Biochemist: A tyrosine on one strand of our target, a nucleotidyltransferase domain from Coriobacteriia, offers a binder both a ring to lean against and a hydrogen bond. The binder is a nanobody, and numbering runs sequentially along each chain.

The target reads: MNHLRLIDILDSNLELFSQFDHVYLFGSALSASGLSAGSDIDLLLLYSKYSDQLVSGCEQISQKLGNETGRVVDLTVLGIDEERHVGFLDRISPHYRKIK

The starting nanobody reads: QVKLEESGGGSVQTGGSLRLTCAASGRTSSSYSMGWFRQAPGKEREFVSGIFSSRISSGYADSVKGRFTISRDNAKNTVDLQMNSLKPEDTAIYYCAALRWKFIPFGEGTAQYWGQGTQVTVSS

Computed backbone of the complex, before any changes:
Amino acid sequence: MNHLRLIDILDSNLELFSQFDHVYLFGSALSASGLSAGSDIDLLLLYSKYSDQLVSGCEQISQKLGNETGRVVDLTVLGIDEERHVGFLDRISPHYRKIK
Amino acid sequence: QVKLEESGGGSVQTGGSLRLTCAASGRTSSSYSMGWFRQAPGKEREFVSGIFSSRISSGYADSVKGRFTISRDNAKNTVDLQMNSLKPEDTAIYYCAALRWKFIPFGEGTAQYWGQGTQVTVSS
């Protein structure tokens, strides 16, 4: 699957991310050769305020996108402040794409 | 659902090295953050290091920075803690822990699964 097709799938499902402030695609989906067979789809989801609804939101995202892509959807979920302290985006830069 | 088993503990002299391994079994989706905590006698359990499913470290306790390295093998479902330049203060029971999508920083109160622990003893 090339990353343009994957981005089209993600853009068609933006409502799945309504609980999150920012969503980033990263990992092998953005490699020059695109997604190889068996590769996971890696998403970083950032939120500003915790709620228990975030847990069910992640389950819905994983299940819906897993069904549409036929792949495991690997979710990394961080609070915005936590991401700033960890430097996750800095460590994967420039190999990510903002989806939301 | 997820079972965690630590190995690699033992006794070593000051300045020595040990490598701990945590093997995960059961429903180990790639969405789990994993890490290590430790508890010395008479002290509270403390965070040592964590690692995201992307193999990016979530951090190290200040007391172990530069000496310990966390790594992860998703194909084997293992997380390793390489401990170098060991000090008597590193003597503790080391616990593996896992957390799926709990969004409070990875800590003792937020971990969903725990291993039974492995003893590390560093003699002077």

How do they meet?

Structural biologist: Every structure and outcome here is a prediction, with no measurement behind it. That tyrosine, target Tyr47, hydrogen bonds to the backbone of binder Phe103 in CDR3, whose ring lies among target Tyr47, Tyr50, Leu54, Val55, Cys58 and Val77. Binder Trp101 covers a neighbouring patch. CDR2 combines nonpolar contacts around target Phe88 with a hydrogen bond to target Asp74, which CDR1 also touches.

Biochemist: The first candidate has three binder replacements, Ser58Val, Phe103Ile and Pro105Arg. Keep or toss, binding-wise?

Structural biologist: Toss; predicted binding worsens. Originally, binder Ser58 grazes target Val86, Phe103 occupies the tyrosine-lined patch, and Pro105 rests on target Glu82. The candidate has no reliable placement on the target, so its contacts cannot tell us which replacement matters.

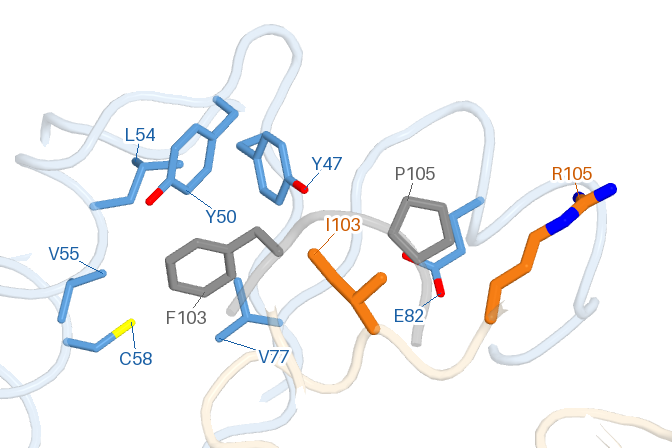
Phe103Ile and Pro105Arg overlaid on the earlier pose, with old side chains gray, new ones orange, and target residues, including Tyr47, Tyr50 and Glu82, blue. Each close-up shows one of several predicted models, with close polar atoms joined by dashes; the discussion ignores those that don't recur across predictions.

Biochemist: Does Ser57Leu with Phe103Pro help or hurt?

Structural biologist: It hurts predicted binding, and no dependable pose emerges. In the starting design, the backbones of binder Ser57 and Phe103 hydrogen bond to target Arg91 and Tyr47, respectively. Proline restricts the backbone and lacks an amide hydrogen, which might disturb the Tyr47 bond.

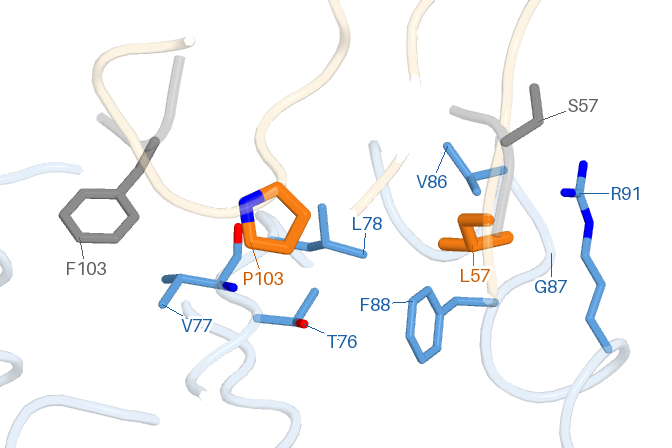
Phe103Pro and Ser57Leu overlaid on the earlier pose, with target Val77, Phe88 and Arg91.

Biochemist: Is Phe52Tyr with Phe103Gln deleterious to binding?

Structural biologist: Yes, it is predicted to be deleterious. Binder Phe52 in CDR2 lies against target Thr76, Leu78 and Phe88, so both replacements bring polar groups to largely nonpolar surfaces. Burying them could be costly, though the new arrangement is uncertain.

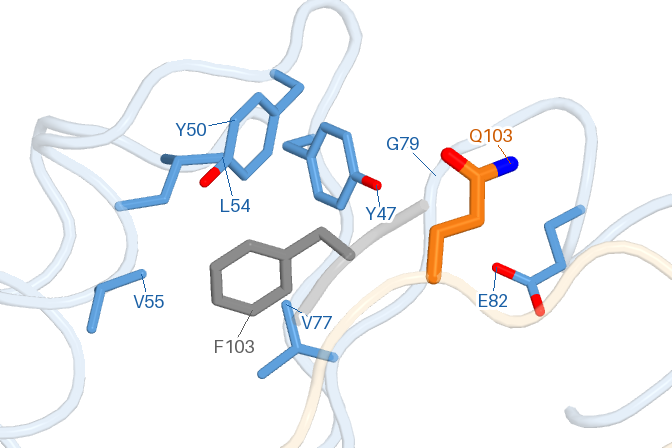
Phe103Gln overlaid on the earlier pose, with target Tyr47, Tyr50 and Val77.

Biochemist: Ser30Glu and Phe103Leu: keep or toss?

Structural biologist: Toss; computed binding weakens. Binder Ser30 in CDR1 hydrogen bonds to target Asp40 and touches Asp74, two acids that could repel a glutamate. Leucine keeps position 103 nonpolar but changes its shape. Without a trustworthy pose, either remains suspect.

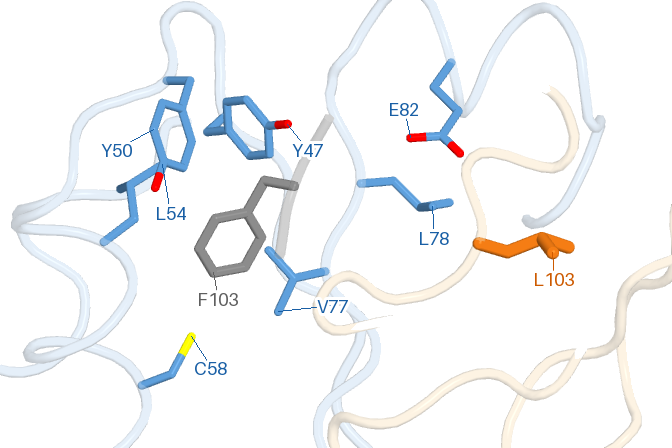
Phe103Leu overlaid on the earlier pose, with target Tyr47, Leu54 and Val77.

Biochemist: Do Ser53Phe and Ser58Ile, both in CDR2, help or hurt?

Structural biologist: They hurt, by prediction. Binder Ser53 hydrogen bonds to target Asp74, which a phenylalanine side chain cannot do, whereas Ser58 hardly reaches the target. Losing that bond is a plausible cause, but the new contacts are unresolved.

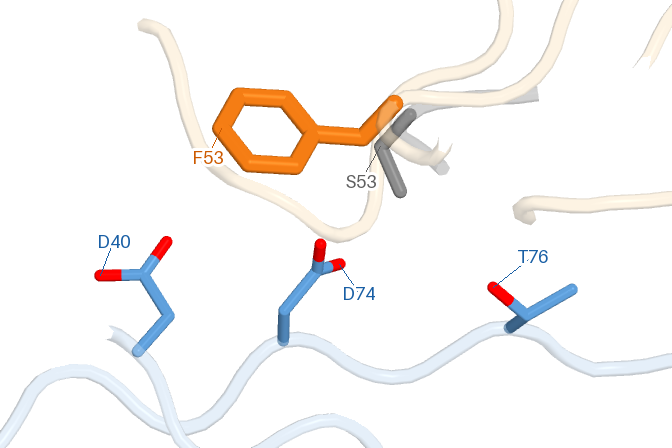
Ser53Phe overlaid on the earlier pose, with target Asp40, Asp74 and Thr76.

Biochemist: Is Ile56Met with Phe103Arg deleterious?

Structural biologist: Yes, modelled binding suffers, and the pose is undetermined. Binder Ile56 in CDR2 nestles against target Phe88 and Arg91. Methionine is more flexible, and arginine at 103 brings charge to a hydrophobic patch; either might cost something.

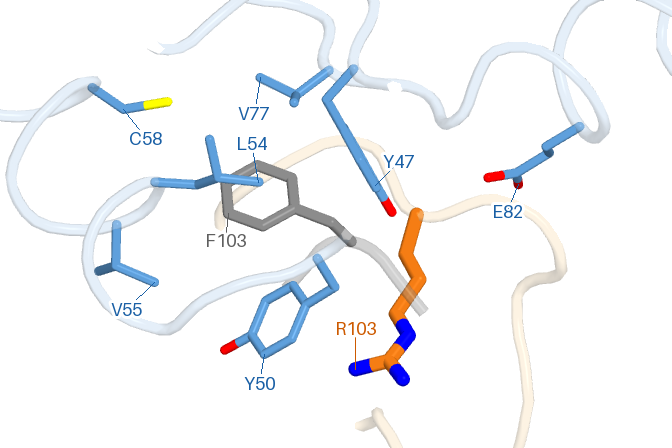
Phe103Arg overlaid on the earlier pose, with target Tyr47, Leu54 and Val77.

Biochemist: Ser31Thr and Phe103Ile: keep or toss?

Structural biologist: Keep; predicted binding improves, making this the current lead. In CDR1, binder Ser31 only brushes target Val73, Asp74 and Leu75, whereas Thr31 settles against Asp74. Binder Ile103 covers less than phenylalanine but retains the backbone bond to target Tyr47 and contact with Tyr47, Tyr50 and Val77. The gain comes despite binder Ser30 and Ser57 losing their hydrogen bonds. Since Phe103Ile also appears in a losing candidate, its companions seem to matter.

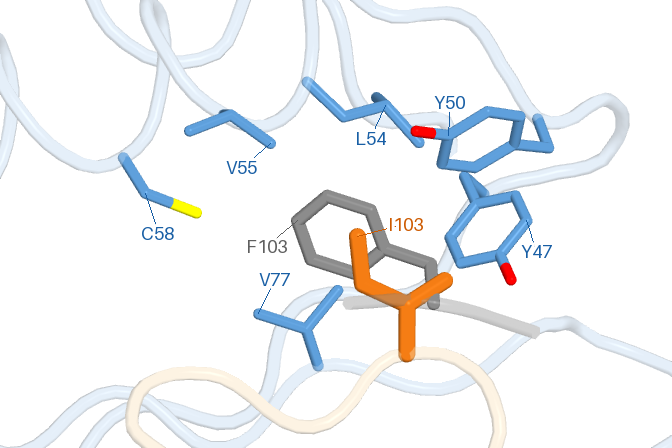
Phe103Ile with target Tyr47, Tyr50 and Val77.

Biochemist: On that lead, do Trp101Phe, Gly109Asn and Thr110Ser help or hurt?

Structural biologist: They hurt predicted binding badly. Binder Trp101 lies across target Cys58, Glu59 and Leu75, while Gly109 and Thr110, further along CDR3, make no lasting contact. A smaller ring or an altered loop could be responsible, but there is no credible pose to inspect.

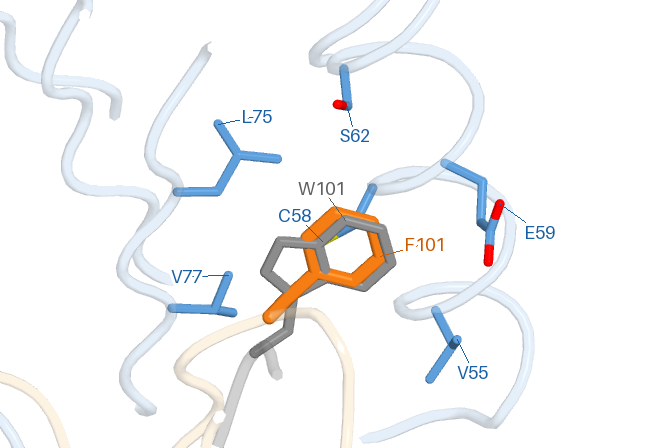
Trp101Phe with target Cys58, Glu59 and Leu75.

Biochemist: Are just Trp101Phe and Gly109Asn deleterious?

Structural biologist: Yes, strongly so in the prediction, again without a settled pose. The loss therefore does not require Thr110Ser. Glycine allows unusual backbone angles, so replacing it could reshape CDR3 even from outside the interface.

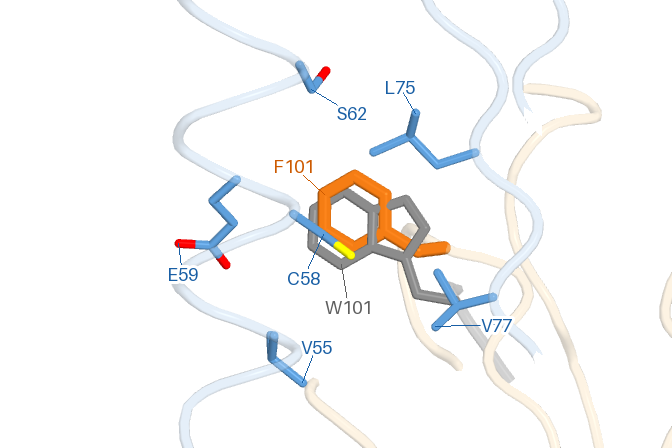
Trp101Phe beside target Val55, Cys58 and Leu75.

Biochemist: Ser57Pro and Ile104Lys: keep or toss?

Structural biologist: Keep; computed binding improves greatly, and both join the current lead. In CDR3, binder Ile104 only skims target Glu82, whereas Lys104 lies against target Tyr50. Lysine's long chain and positive charge can suit an aromatic face. Binder Pro57, like the serine, just grazes target Val86 and Arg91, though it might stiffen CDR2. Their contributions cannot be separated.

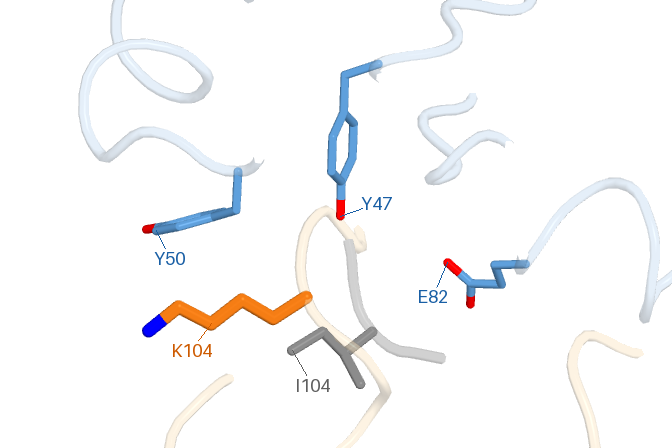
Ile104Lys with target Tyr47, Tyr50 and Glu82.

Biochemist: Does Thr31Ser with Trp101Phe help or hurt?

Structural biologist: It hurts modelled binding considerably. Binder Ser31 trades threonine's packing against target Asp74 for hydrogen bonds to Asp74 and the backbone of Leu75, which it also rests against. Binder Phe101 keeps tryptophan's partners. These contacts do not explain the loss.

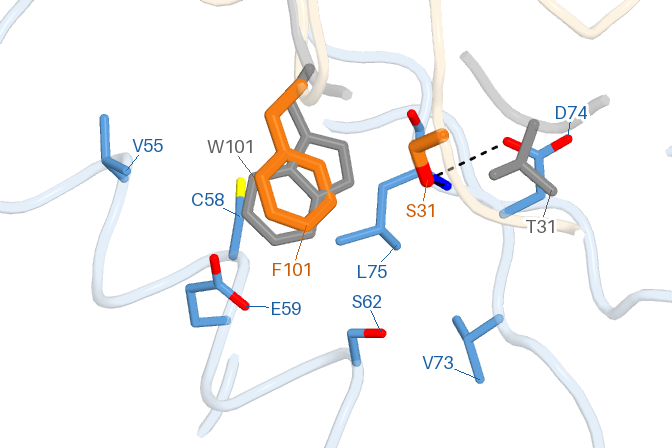
Trp101Phe and Thr31Ser with target Cys58, Asp74 and Leu75.

Biochemist: Is the combination of Thr28Val, Trp101Phe and Gly107Arg deleterious?

Structural biologist: Yes, it is expected to be severely deleterious. Binder Thr28 in CDR1 sits against target Val72, and Gly107 in CDR3 has no consistent partner. The candidate removes a hydroxyl, shrinks a ring and adds a bulky charge, but its placement is too uncertain to assign blame.

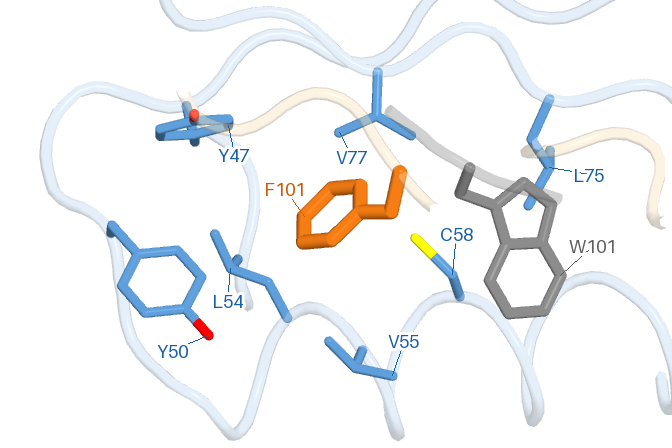
Trp101Phe with target Tyr47, Cys58 and Leu75.

Biochemist: Trp101Phe and Gly109Asn, now on the lead containing Lys104: keep or toss?

Structural biologist: Toss; predicted binding worsens sharply. Binder Phe101 still meets target Cys58, Glu59 and Leu75, and Asn109, like glycine, finds no stable partner. The contacts leave this drop unexplained.

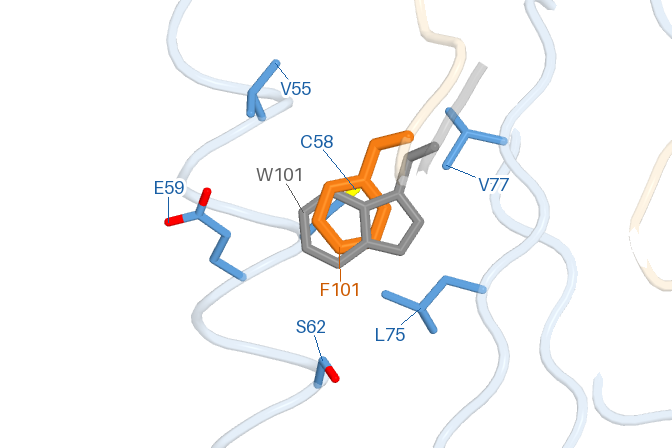
Trp101Phe near target Cys58, Glu59 and Leu75.

Biochemist: Does Trp101Phe with Gly107Arg help or hurt?

Structural biologist: It hurts computed binding a great deal, and no convincing pose remains. Binder Thr28 is intact here, so the loss needs no change in CDR1. The smaller ring and the loss of a flexible glycine both remain possible causes.

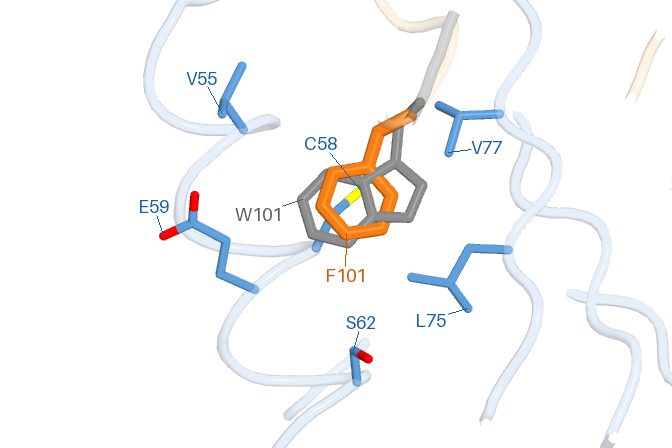
Trp101Phe with target Cys58, Ser62 and Leu75.

Biochemist: Are Pro57Val, Trp101Phe and Thr110Ser together deleterious?

Structural biologist: No; they are predicted to be advantageous, and all enter the current lead. Binder Val57 brushes target Val86, Phe101 retains target Cys58, Glu59 and Leu75, and position 110 still makes no lasting contact. Elsewhere, binder Lys102 gains a hydrogen bond to the backbone of target Val77 and binder Pro105 settles against target Glu82, while binder Ile103 loses contact with target Val55. CDR3 may be seating better. Phenylalanine is evidently acceptable at 101 in this setting, so ring size alone cannot explain the earlier losses.

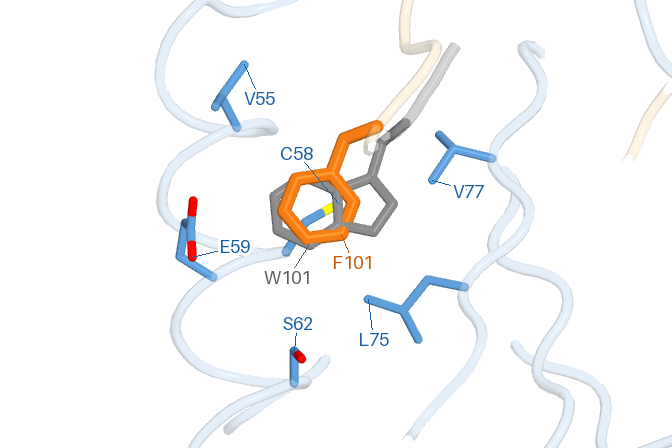
Trp101Phe with target Cys58, Glu59, Leu75 and Val77.

Biochemist: Gly107Arg and Gly109Asn: keep or toss?

Structural biologist: Toss; modelled binding falls steeply. Neither position engages the target steadily, before or after. Binder Ile103 regains target Val55, but binder Lys102 loses its bond to target Val77. That suggests one or both glycines support the loop's shape from a distance.

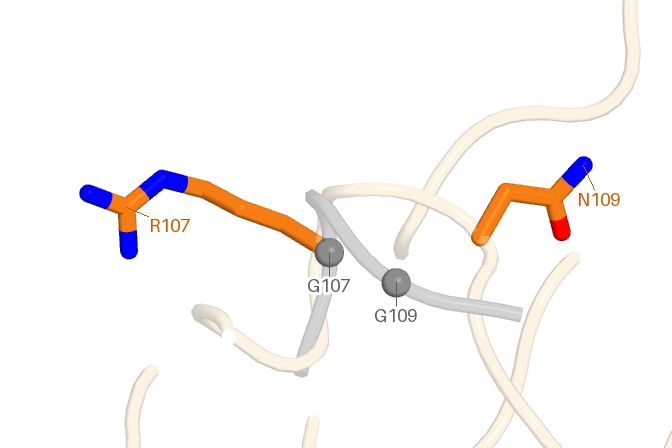
Gly107Arg and Gly109Asn, with no target residue close enough to draw.

Biochemist: Do Val57Pro and Leu99Ser help or hurt?

Structural biologist: They hurt predicted binding badly. Binder Pro57 grazes target Arg91 as well as Val86, and neither residue at 99 in CDR3 has a regular target partner. Again, binder Lys102 loses its bond to target Val77. An earlier lead accommodates Pro57, so Leu99 may be supporting the loop, though this pair cannot establish that.

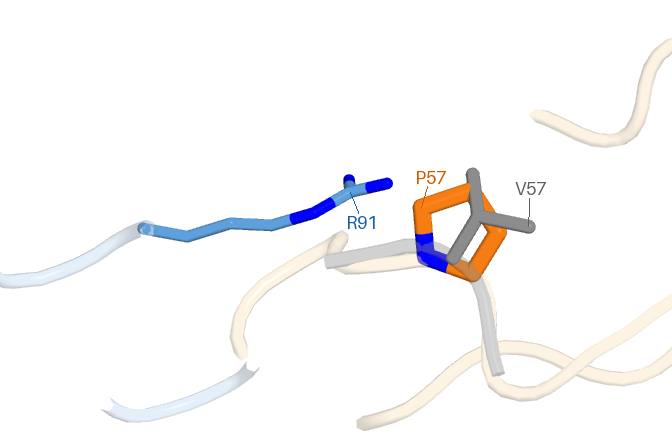
Val57Pro with target Arg91.

Biochemist: Is Val57Lys with Pro105Glu deleterious?

Structural biologist: Yes, highly deleterious in the prediction. Binder Pro105 rests on target Glu82, so glutamate would put like charges together while loosening the backbone. Binder Val57 skims target Val86, and lysine there might approach target Arg91. Repulsion is only an inference, since the candidate cannot be placed reliably.

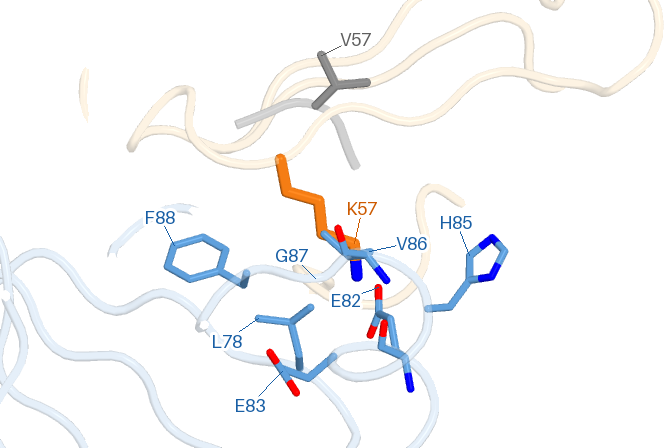
Val57Lys overlaid on the earlier pose, with target Glu82, Val86 and Phe88.

Biochemist: Ser54Pro and Gly109Asn: keep or toss?

Structural biologist: Toss; computed binding is far weaker. Binder Ser54 in CDR2 leans on target Phe88, but proline loses that contact, and position 109 stays unengaged. The pose shifts, and binder Thr28, Phe52 and Ser53 lose their interactions with target Val72, Phe88 and Asp74, respectively. Binder Lys102 gains a salt bridge to target Asp74 and backbone-to-backbone bonds with target Leu75 and Val77, apparently without compensating.

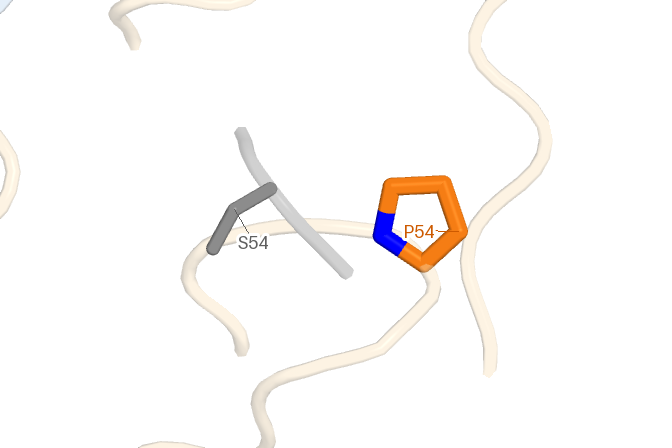
Ser54Pro with the old binder overlaid on the new pose and no target residue close enough to draw.

Biochemist: Which design comes out best overall?

Structural biologist: The one carrying Ser31Thr, Ser57Val, Trp101Phe, Phe103Ile, Ile104Lys and Thr110Ser relative to the start. Its predicted binding is far better, and its interface is modelled with confidence.

It reads: QVKLEESGGGSVQTGGSLRLTCAASGRTSSTYSMGWFRQAPGKEREFVSGIFSSRIVSGYADSVKGRFTISRDNAKNTVDLQMNSLKPEDTAIYYCAALRFKIKPFGEGSAQYWGQGTQVTVSS

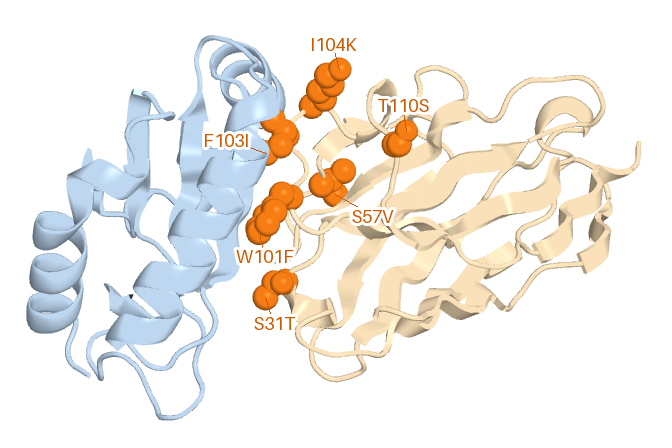
The whole final complex, with the target pale blue, the binder pale orange and side chains that differ from the start as orange spheres.

Biochemist: What does this target want from a binder?

Structural biologist: The predictions favor a CDR3 with nonpolar side chains flanked by basic ones. Binder Phe101 supplies a ring against target Cys58, Glu59 and Leu75. Binder Ile103 fits against target Tyr47, Tyr50, Leu54 and Val77, with its backbone bonded to Tyr47. Around them, binder Arg100 hydrogen bonds to target Ser62, Lys102 bonds to the target's Val77 backbone and forms a salt bridge with its Glu82, Lys104 lies on target Tyr50, and Pro105 rests on target Glu82.

In the other loops, the favored design keeps hydrophobic Phe52 and Ile56, plus small Ser54, around target Phe88. Its small polar Thr31 and Ser53 meet target Asp74, and its Thr28 touches target Val72.

The predictions disfavor candidates with acids facing target acids, polar residues or proline at binder position 103, bulk at 53, or proline at 54. They also favor leaving binder Leu99, Gly107 and Gly109 alone, although none steadily touches the target. Because every candidate combines replacements, these preferences apply most safely to the combinations.